The target was the virus protein phiCh1-VP20.

Target sequence: MTDRDITEYEEQEWPIEEGETQSEIEYEFLNGGSMKYLVQDPETETIMSFIAPQMGEEEKTQSERQFELNRDSIVAPELTMERWRDLRTADQIGLTNEVSEAIGLDRVLGNAVDSRDHLPDELLPE

Starting antibody Fv, numbered sequentially along each chain: VH: QVQLVQSGAEVKKPGSSVKVSCKASGGFFSNDLISWVRQAPGQGLEWMGSIAPFFGIANYAQKFQGRVTITADESTSTAYMELSSLRSEDTAVYYCARDFLGILYHWGQGTLVTVSS VL: DIQMTQSPSSVSASVGDRVTITCRASQGIGDWLNWYQQKPGKAPKLLIYAAYPLFSGVPSRFSGSGSGTDFTLTISSLQPEDFATYYCQQFFSGTTFGQGTKVEIK

Computed backbone of the complex, before any changes:
């Protein structure tokens, strides 16, 4: 028998609600339409695969890397390959830009600089 | 406006190494890489590699694998490119650039490295 | 490995001329192509990303077109400040640059 009764620790209510770590983004497409996406941090492996290509396997294209990041980060509405293929490359890049800012890169890295303020708005259609 | 400021020109002997620095004014961005591109006199642009500064993860063009090392120091917001076993054909201007998803949208001023006997 | 071939290697043109530069990829790359301008003694500057959108501050006389393997940069009315070398760059898989096209003003 340990010196401490662990019951006190186990009886605590879990303080994290479903979806508490999710955030909302809104993206405006080249055609002027818009969509709100519910985003959450993906697993670390997804982030690492996005940043650095996998070694010893077929090299992923830029489209494949970006799709996987978005697919794994967007909770709703679901990003299917069909919807991804409907996007012009500039919209694919723009959506990836919004999603990557919303997922934990900044929080994980501890960077004090707000990445939204330094995101190159010039890369998006106006 | 974010600027990249590179270290000064260098003259090196064959067989030695060079380490070029690139300071990111305004700091690194978490969803950017820093890429390194070189340009031999009168020649085109050649991508050497990149780094994700906050992860410390670098990837290299196969041509340079084994000779190039790319690192970053978060505390000083400075990226480094070190090229070893220098040859005369390594004489070039070396650029760093902010790299968003393969788009090199802001470039440093360049660093001339001259390799001569 | 994706090779990018530009043509012509150089072009001489007068102010006001329409200039067309082409870039060919060794395989299909969708729209994953950027264009850069480099003036003598200066770093490259991004002009166009993803085949056609203009980067901020780029004059509207510049335009990009093409998809797949064949791409074109067009300067609709050449200005004296457009004397430069132009590079394409694929970013579909890895990063490779074309060899450059020098535009000379007569």
């Amino acid at each position: 028998m340990t010196d401490r009764d662990i019951t006190e620790y186990e009886e605590q209510e879990w303080p994290i609600e479903e979806g508490e770590t999710q955030s909302e983004i809104e993206y405006e497409f080249l055609n002027g339409g818009s969509m709100k996406y519910l985003v959450q941090d993906p697993e670390t492996e997804t982030i690492m695969s996005f940043i650095a290509p996998q070694m010893g396997e077929e090299e992923k294209t830029q489209s494949e890397r970006q799709f996987e990041l978005n697919r794994d980060s967007i909770v709703a509405p679901e990003l299917t390959m069909e919807r991804w293929r409907d996007l012009r490359t500039a919209d694919q890049i723009g959506l990836t830009n919004e999603v990557s800012e919303a997922i934990g890169l900044d929080r994980v890295l501890g960077n004090a600089v707000d990445s939204r303020d330094h995101l190159p708005d010039e890369l998006l259609p106006e | 406006q974010v600027q990249l400021v590179q270290s000064g020109a260098e003259v090196k002997k064959p067989g030695s190494s060079v380490k070029v620095s690139c300071k990111a004014s305004g700091g690194f961005f978490s969803n950017d890489l820093i890429s390194w591109v070189r340009q031999a006199p009168g020649q085109g642009l050649e991508w050497m590699g990149s780094i994700a500064p906050f992860f410390g993860i670098a990837n290299y063009a196969q041509k340079f694998q084994g000779r190039v090392t790319i690192t970053a120091d978060e505390s000083t917001s400075t990226a480094y490119m070190e090229l070893s076993s220098l040859r005369s054909e390594d004489t070039a201007v070396y650029y760093c650039a902010r790299d968003f998803l393969g788009i090199l949208y802001h470039w440093g001023q360049g660093t001339l490295v001259t390799v001569s006997s | 490995d994706i090779q990018m071939t530009q043509s012509p290697s150089s072009v001489s043109a007068s102010v006001g001329d329409r200039v067309t530069i082409t870039c060919r990829a060794s395989q299909g790359i969708g729209d994953w192509l950027n264009w850069y301008q480099q003036k003598p003694g200066k770093a490259p500057k991004l002009l166009i990303y993803a085949a056609y959108p203009l980067f901020s501050g780029v004059p509207s006389r510049f335009s990009g077109s093409g998809s797949g393997t064949d791409f074109t940069l067009t300067i609709s009315s050449l200005q004296p400040e457009d004397f430069a070398t132009y590079y394409c760059q694929q970013f579909f898989s890895g990063t490779t640059f074309g060899q450059g096209t020098k535009v000379e003003i007569k």

Nothing here was measured experimentally; the structures and binding effects are all computational predictions.

The first variant carried light-chain P53L, in CDR-L2, where the proline only grazed target A90. The prediction for P53L: essentially no change in binding. The leucine rested against A90, but the pose shifted and heavy-chain L101 lost target I93, among other rearrangements. Gains and losses may have cancelled, and the starting design remained the parent sequence.

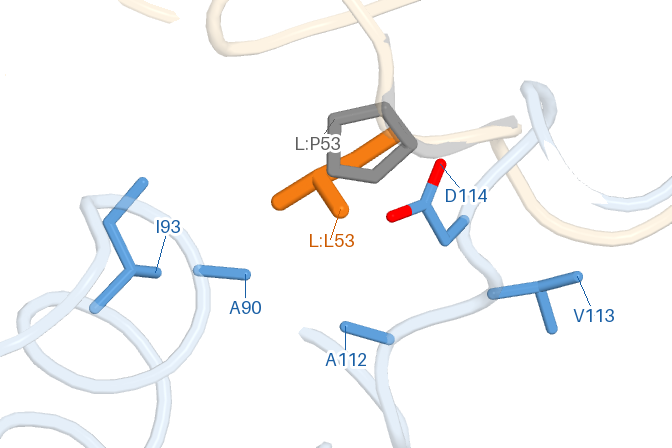
Light-chain P53L near target A90 and I93, with the old binder laid onto the new pose, the old side chain gray, the new one orange and target residues blue. Here and below, any dashes link polar atoms that lie close in one sampled model; the text goes by what most predictions agree on, which may be fewer bonds.

Heavy-chain F55I replaced a CDR-H2 ring that lay against target I47, M48, I51 and L105. The takeaway for F55I was that predicted binding held steady. Isoleucine kept M48 and I51, suggesting that a smaller hydrophobic side chain could cover enough of this nonpolar patch. The mutation was not kept.

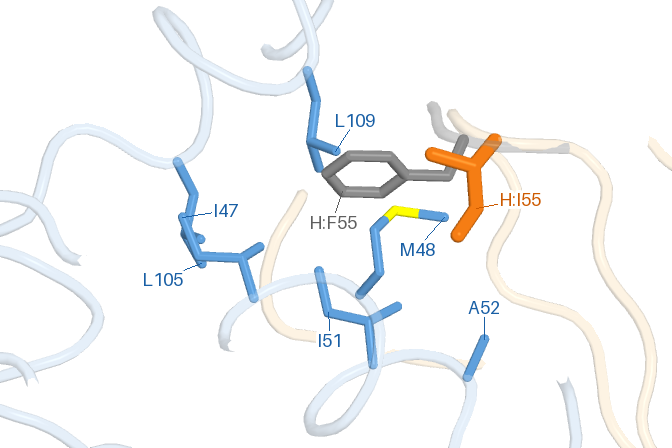
Heavy-chain F55I with target I47, M48, I51 and L105.

In the same loop, heavy-chain A52F enlarged an alanine that scarcely reached target I51. When introduced into this binder, A52F improved predicted binding to the target. The ring packed against I51, probably burying hydrophobic surface that a methyl group could not cover, although heavy-chain I57 and L101 gave up some packing. This variant became the parent sequence.

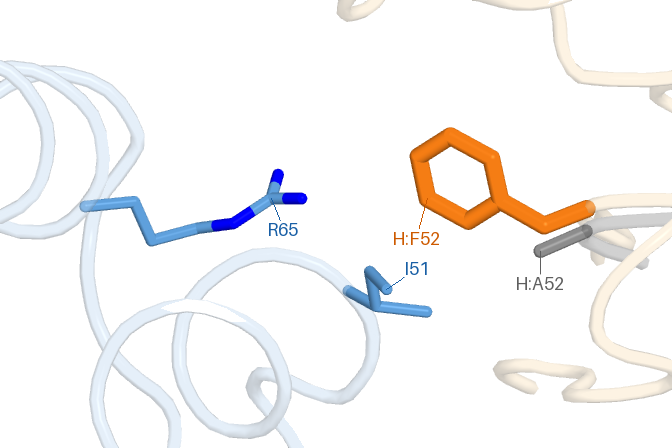
Heavy-chain A52F with target I51 and R65.

Heavy-chain F100N removed a CDR-H3 ring that touched target N97, L119, P120 and L123. The computed result: a better binder. The asparagine stayed against L123 and formed a hydrogen bond to N97, while neighbouring heavy-chain L101 regained target T96. A phenyl ring offers an amide no conventional hydrogen bond, so giving N97 a polar partner was probably worth more than the lost packing. F100N joined A52F in the parent sequence.

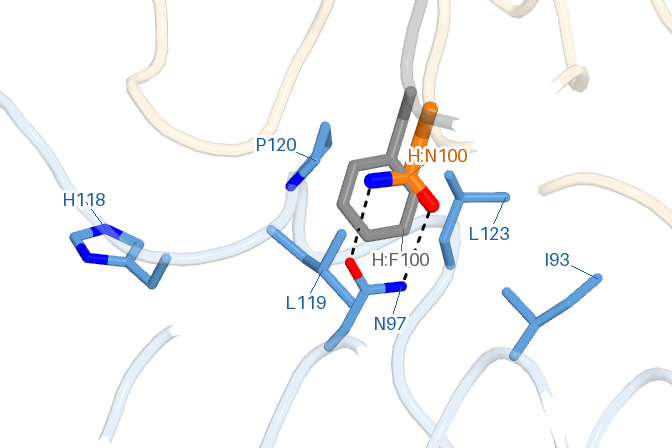
Heavy-chain F100N with target N97, L119, P120 and L123.

Light-chain Y49I changed a framework tyrosine that leaned on target L123. The upshot for Y49I was that predicted binding deteriorated. Isoleucine made only glancing contact with target P120 and L123. Elsewhere, heavy-chain N31 lost a hydrogen bond to target S100, and heavy-chain L101 came off target F50. The shorter, branched side chain may have filled this space less well than the ring, and the tyrosine stayed.

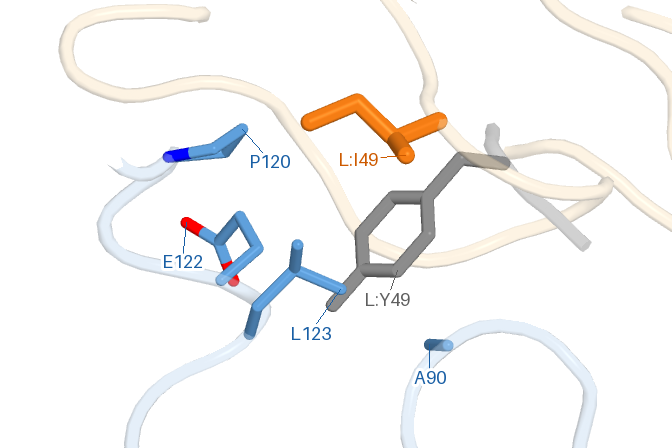
Light-chain Y49I with target P120, E122 and L123.

Light-chain D31E lengthened a CDR-L1 aspartate that, in the current parent sequence, sat against target T89. Once in the binder, D31E was predicted to improve binding. Glutamate kept that contact, hydrogen-bonded to the T89 backbone and formed a salt bridge with target R88. Aspartate had also bridged to R88 in the starting model, so the extra methylene probably made it easier to engage both partners together. Contacts moved elsewhere too: heavy-chain F29 gained target D117, and light-chain Y49 lost target L123, which cautions against explaining that tyrosine's value by L123 alone. D31E was carried forward.

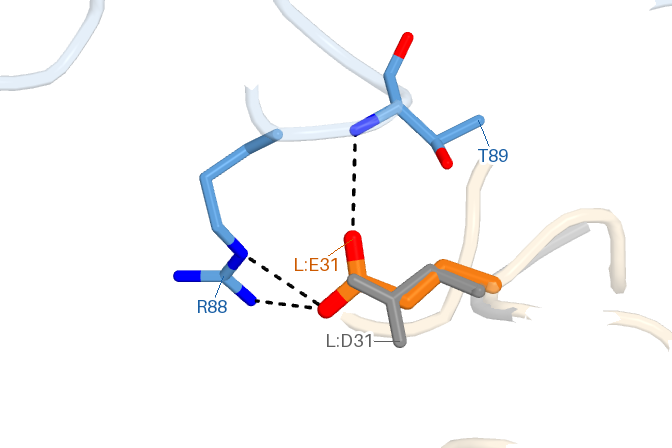
Light-chain D31E with target R88 and T89.

Light-chain Y52R replaced a CDR-L2 tyrosine lying against target L30 and R88. The prediction for Y52R: a worse binder. The arginine gave up that packing and brought its positive charge close to R88, making repulsion a likely cause, though some heavy-chain CDR-H1 contacts were lost as well. The parent sequence was unchanged.

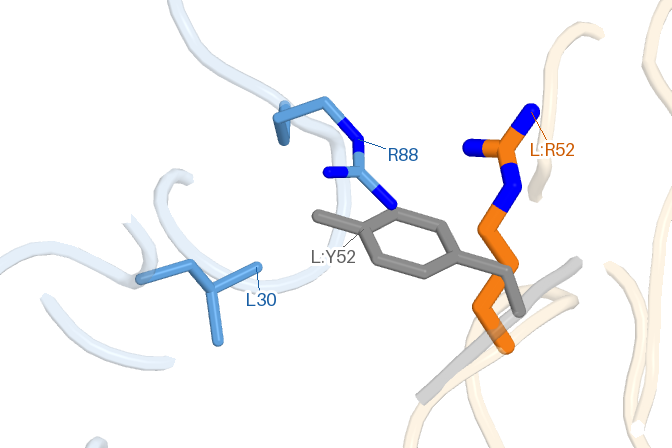
Light-chain Y52R with target L30 and R88.

Heavy-chain F29P altered a CDR-H1 phenylalanine that ran along the target loop of D117, H118, L119 and P120. The takeaway here was that computed binding held about level. Proline made no lasting contact with the target, so the contacts do not explain why the loss cost so little. The phenylalanine was retained.

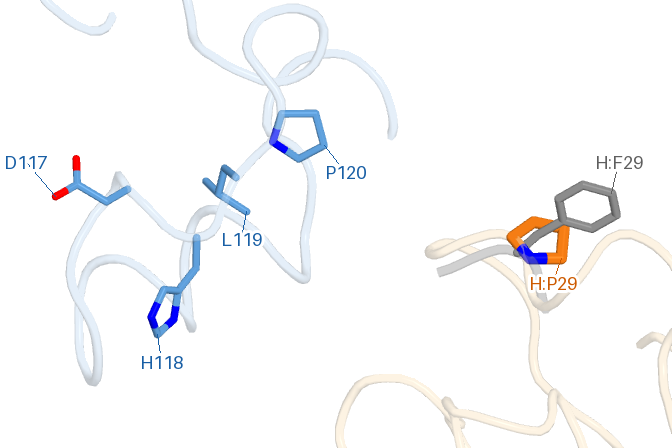
Heavy-chain F29P with target D117, H118, L119 and P120.

Heavy-chain N100T exchanged the CDR-H3 asparagine that hydrogen-bonded to target N97 and touched L123. When introduced into the parent sequence, N100T impaired predicted binding. Threonine only brushed target N97 and L109, the pose shifted, and contacts in CDR-H1 and CDR-H2 fell away. Its hydroxyl sits closer to the backbone than asparagine's amide and presumably could not reach well enough to keep the hydrogen bond. The variant was dropped.

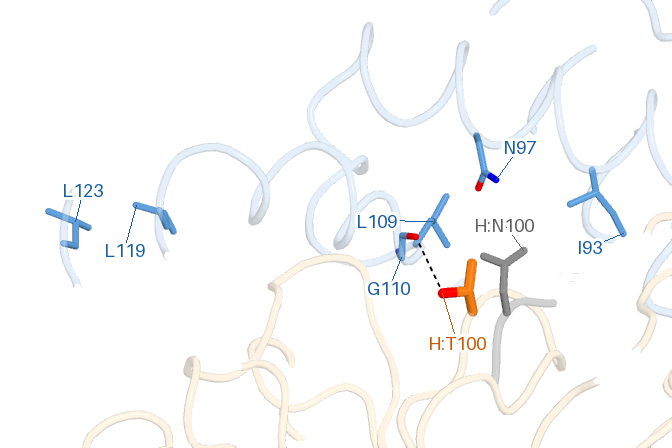
Heavy-chain N100T with target N97, L109 and L123.

Light-chain F92L changed a CDR-L3 residue whose side chain met target T61 and whose backbone hydrogen-bonded to that of target Q62. The modelled result: no appreciable change in binding. Leucine preserved both interactions, so the ring appeared unnecessary, as one might expect where part of the grip comes from the main chain. The parent sequence kept phenylalanine.

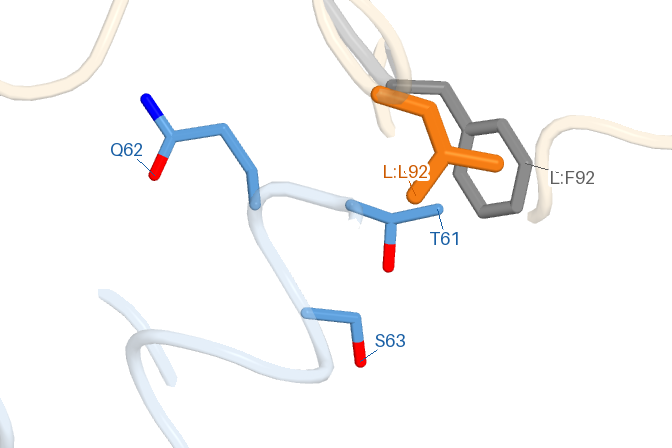
Light-chain F92L with target T61, Q62 and S63.

Heavy-chain N100R put a long, basic side chain in place of the asparagine that engaged target N97 and L123. For N100R, the upshot was that predicted binding held steady. Arginine hydrogen-bonded to N97 and added a salt bridge to target E101, a gain perhaps offset by the loss of L123 and some CDR-H1 contacts. Asparagine stayed, but the series suggested a rule: the residues that hydrogen-bonded to N97 fared better than phenylalanine and threonine, which did not.

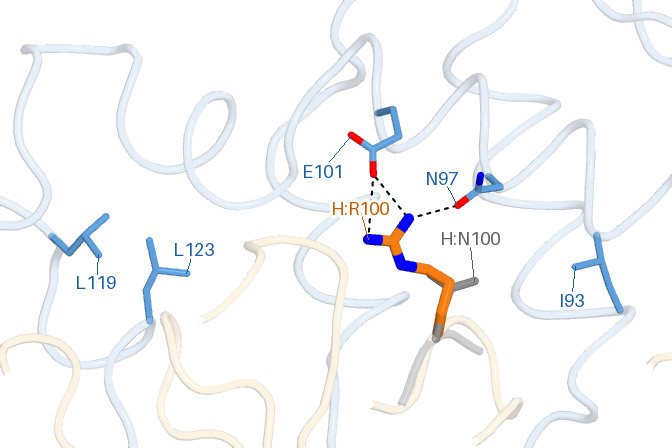
Heavy-chain N100R with target N97, E101 and L123.

Light-chain Y52N substituted a small, neutral amide for the ring resting on target L30 and R88. In this binder, Y52N had no real effect on predicted binding. Asparagine barely reached R88, so the tyrosine's packing seemed dispensable, which strengthened the case that arginine had been penalized for its charge. The mutation was not adopted.

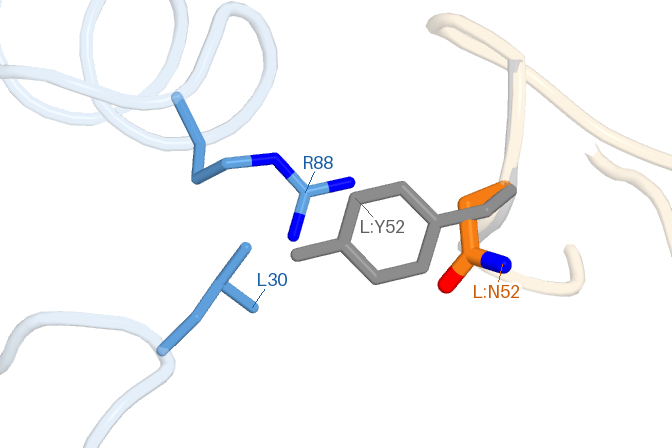
Light-chain Y52N with target L30 and R88.

Light-chain Y52F removed only the hydroxyl from that same tyrosine beside target L30 and R88. The prediction for Y52F: much the same binding. Phenylalanine held both contacts, implying that the hydroxyl contributed little, and the parent sequence stood.

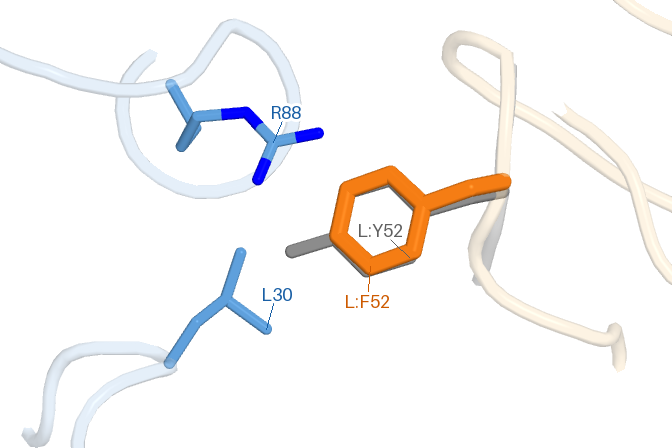
Light-chain Y52F with target L30 and R88.

Heavy-chain F52Y added a hydroxyl to the CDR-H2 ring covering target I51. The takeaway for F52Y was that computed binding hardly moved. Tyrosine kept I51 and hydrogen-bonded to target R65, while heavy-chain N31 lost a hydrogen bond to target S100 and light-chain S56 left target E122. The new bond may only have repaid those losses and the cost of stripping water from the hydroxyl. Phenylalanine remained.

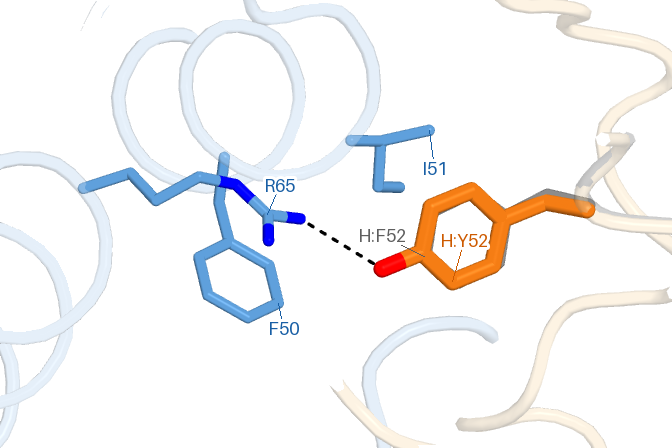
Heavy-chain F52Y with target F50, I51 and R65.

Light-chain S93A trimmed a CDR-L3 serine that just skimmed target E59. When introduced, S93A left predicted binding about where it was. Alanine made similarly faint contact, now with target T61, consistent with a position on the fringe of the interface. It was not carried forward.

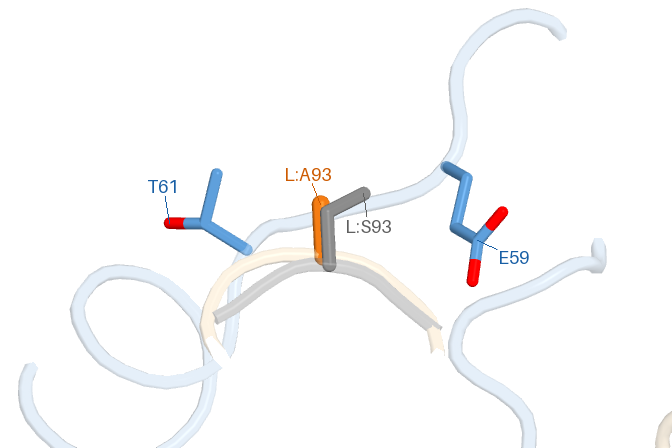
Light-chain S93A with target E59 and T61.

The best design overall combined heavy-chain A52F/F100N with light-chain D31E. It was predicted to bind far better than the starting antibody, and its interface was modelled with confidence.

Final sequence: VH: QVQLVQSGAEVKKPGSSVKVSCKASGGFFSNDLISWVRQAPGQGLEWMGSIFPFFGIANYAQKFQGRVTITADESTSTAYMELSSLRSEDTAVYYCARDNLGILYHWGQGTLVTVSS VL: DIQMTQSPSSVSASVGDRVTITCRASQGIGEWLNWYQQKPGKAPKLLIYAAYPLFSGVPSRFSGSGSGTDFTLTISSLQPEDFATYYCQQFFSGTTFGQGTKVEIK

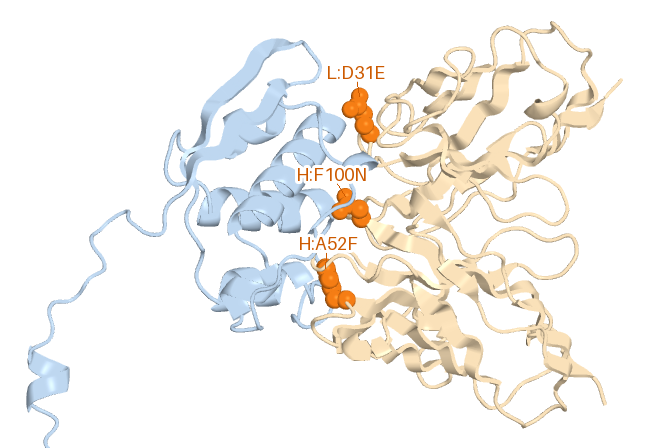
The whole final complex, with the target pale blue, the binder pale orange and the side chains of heavy-chain A52F/F100N and light-chain D31E as orange spheres.

Taken together, the predictions favored an aromatic ring at heavy-chain 52 to cover target I51, a side chain at heavy-chain 100 able to hydrogen-bond to target N97, and glutamate at light-chain 31 to reach both target R88 and the T89 backbone. Alongside these, heavy-chain L101 and I103 and light-chain W32 and F91 supplied hydrophobic packing against the target helices bearing F50, Q62, I93 and T96, though no mutation tested them. The substitutions tried at heavy-chain 29 and 55 and light-chain 53, 92 and 93 made little predicted difference, as did the uncharged ones at light-chain 52. What the predictions argued against was a positive charge at light-chain 52 beside target R88, a short branched replacement for light-chain Y49, and a residue at heavy-chain 100 that gave up the hydrogen bond to target N97.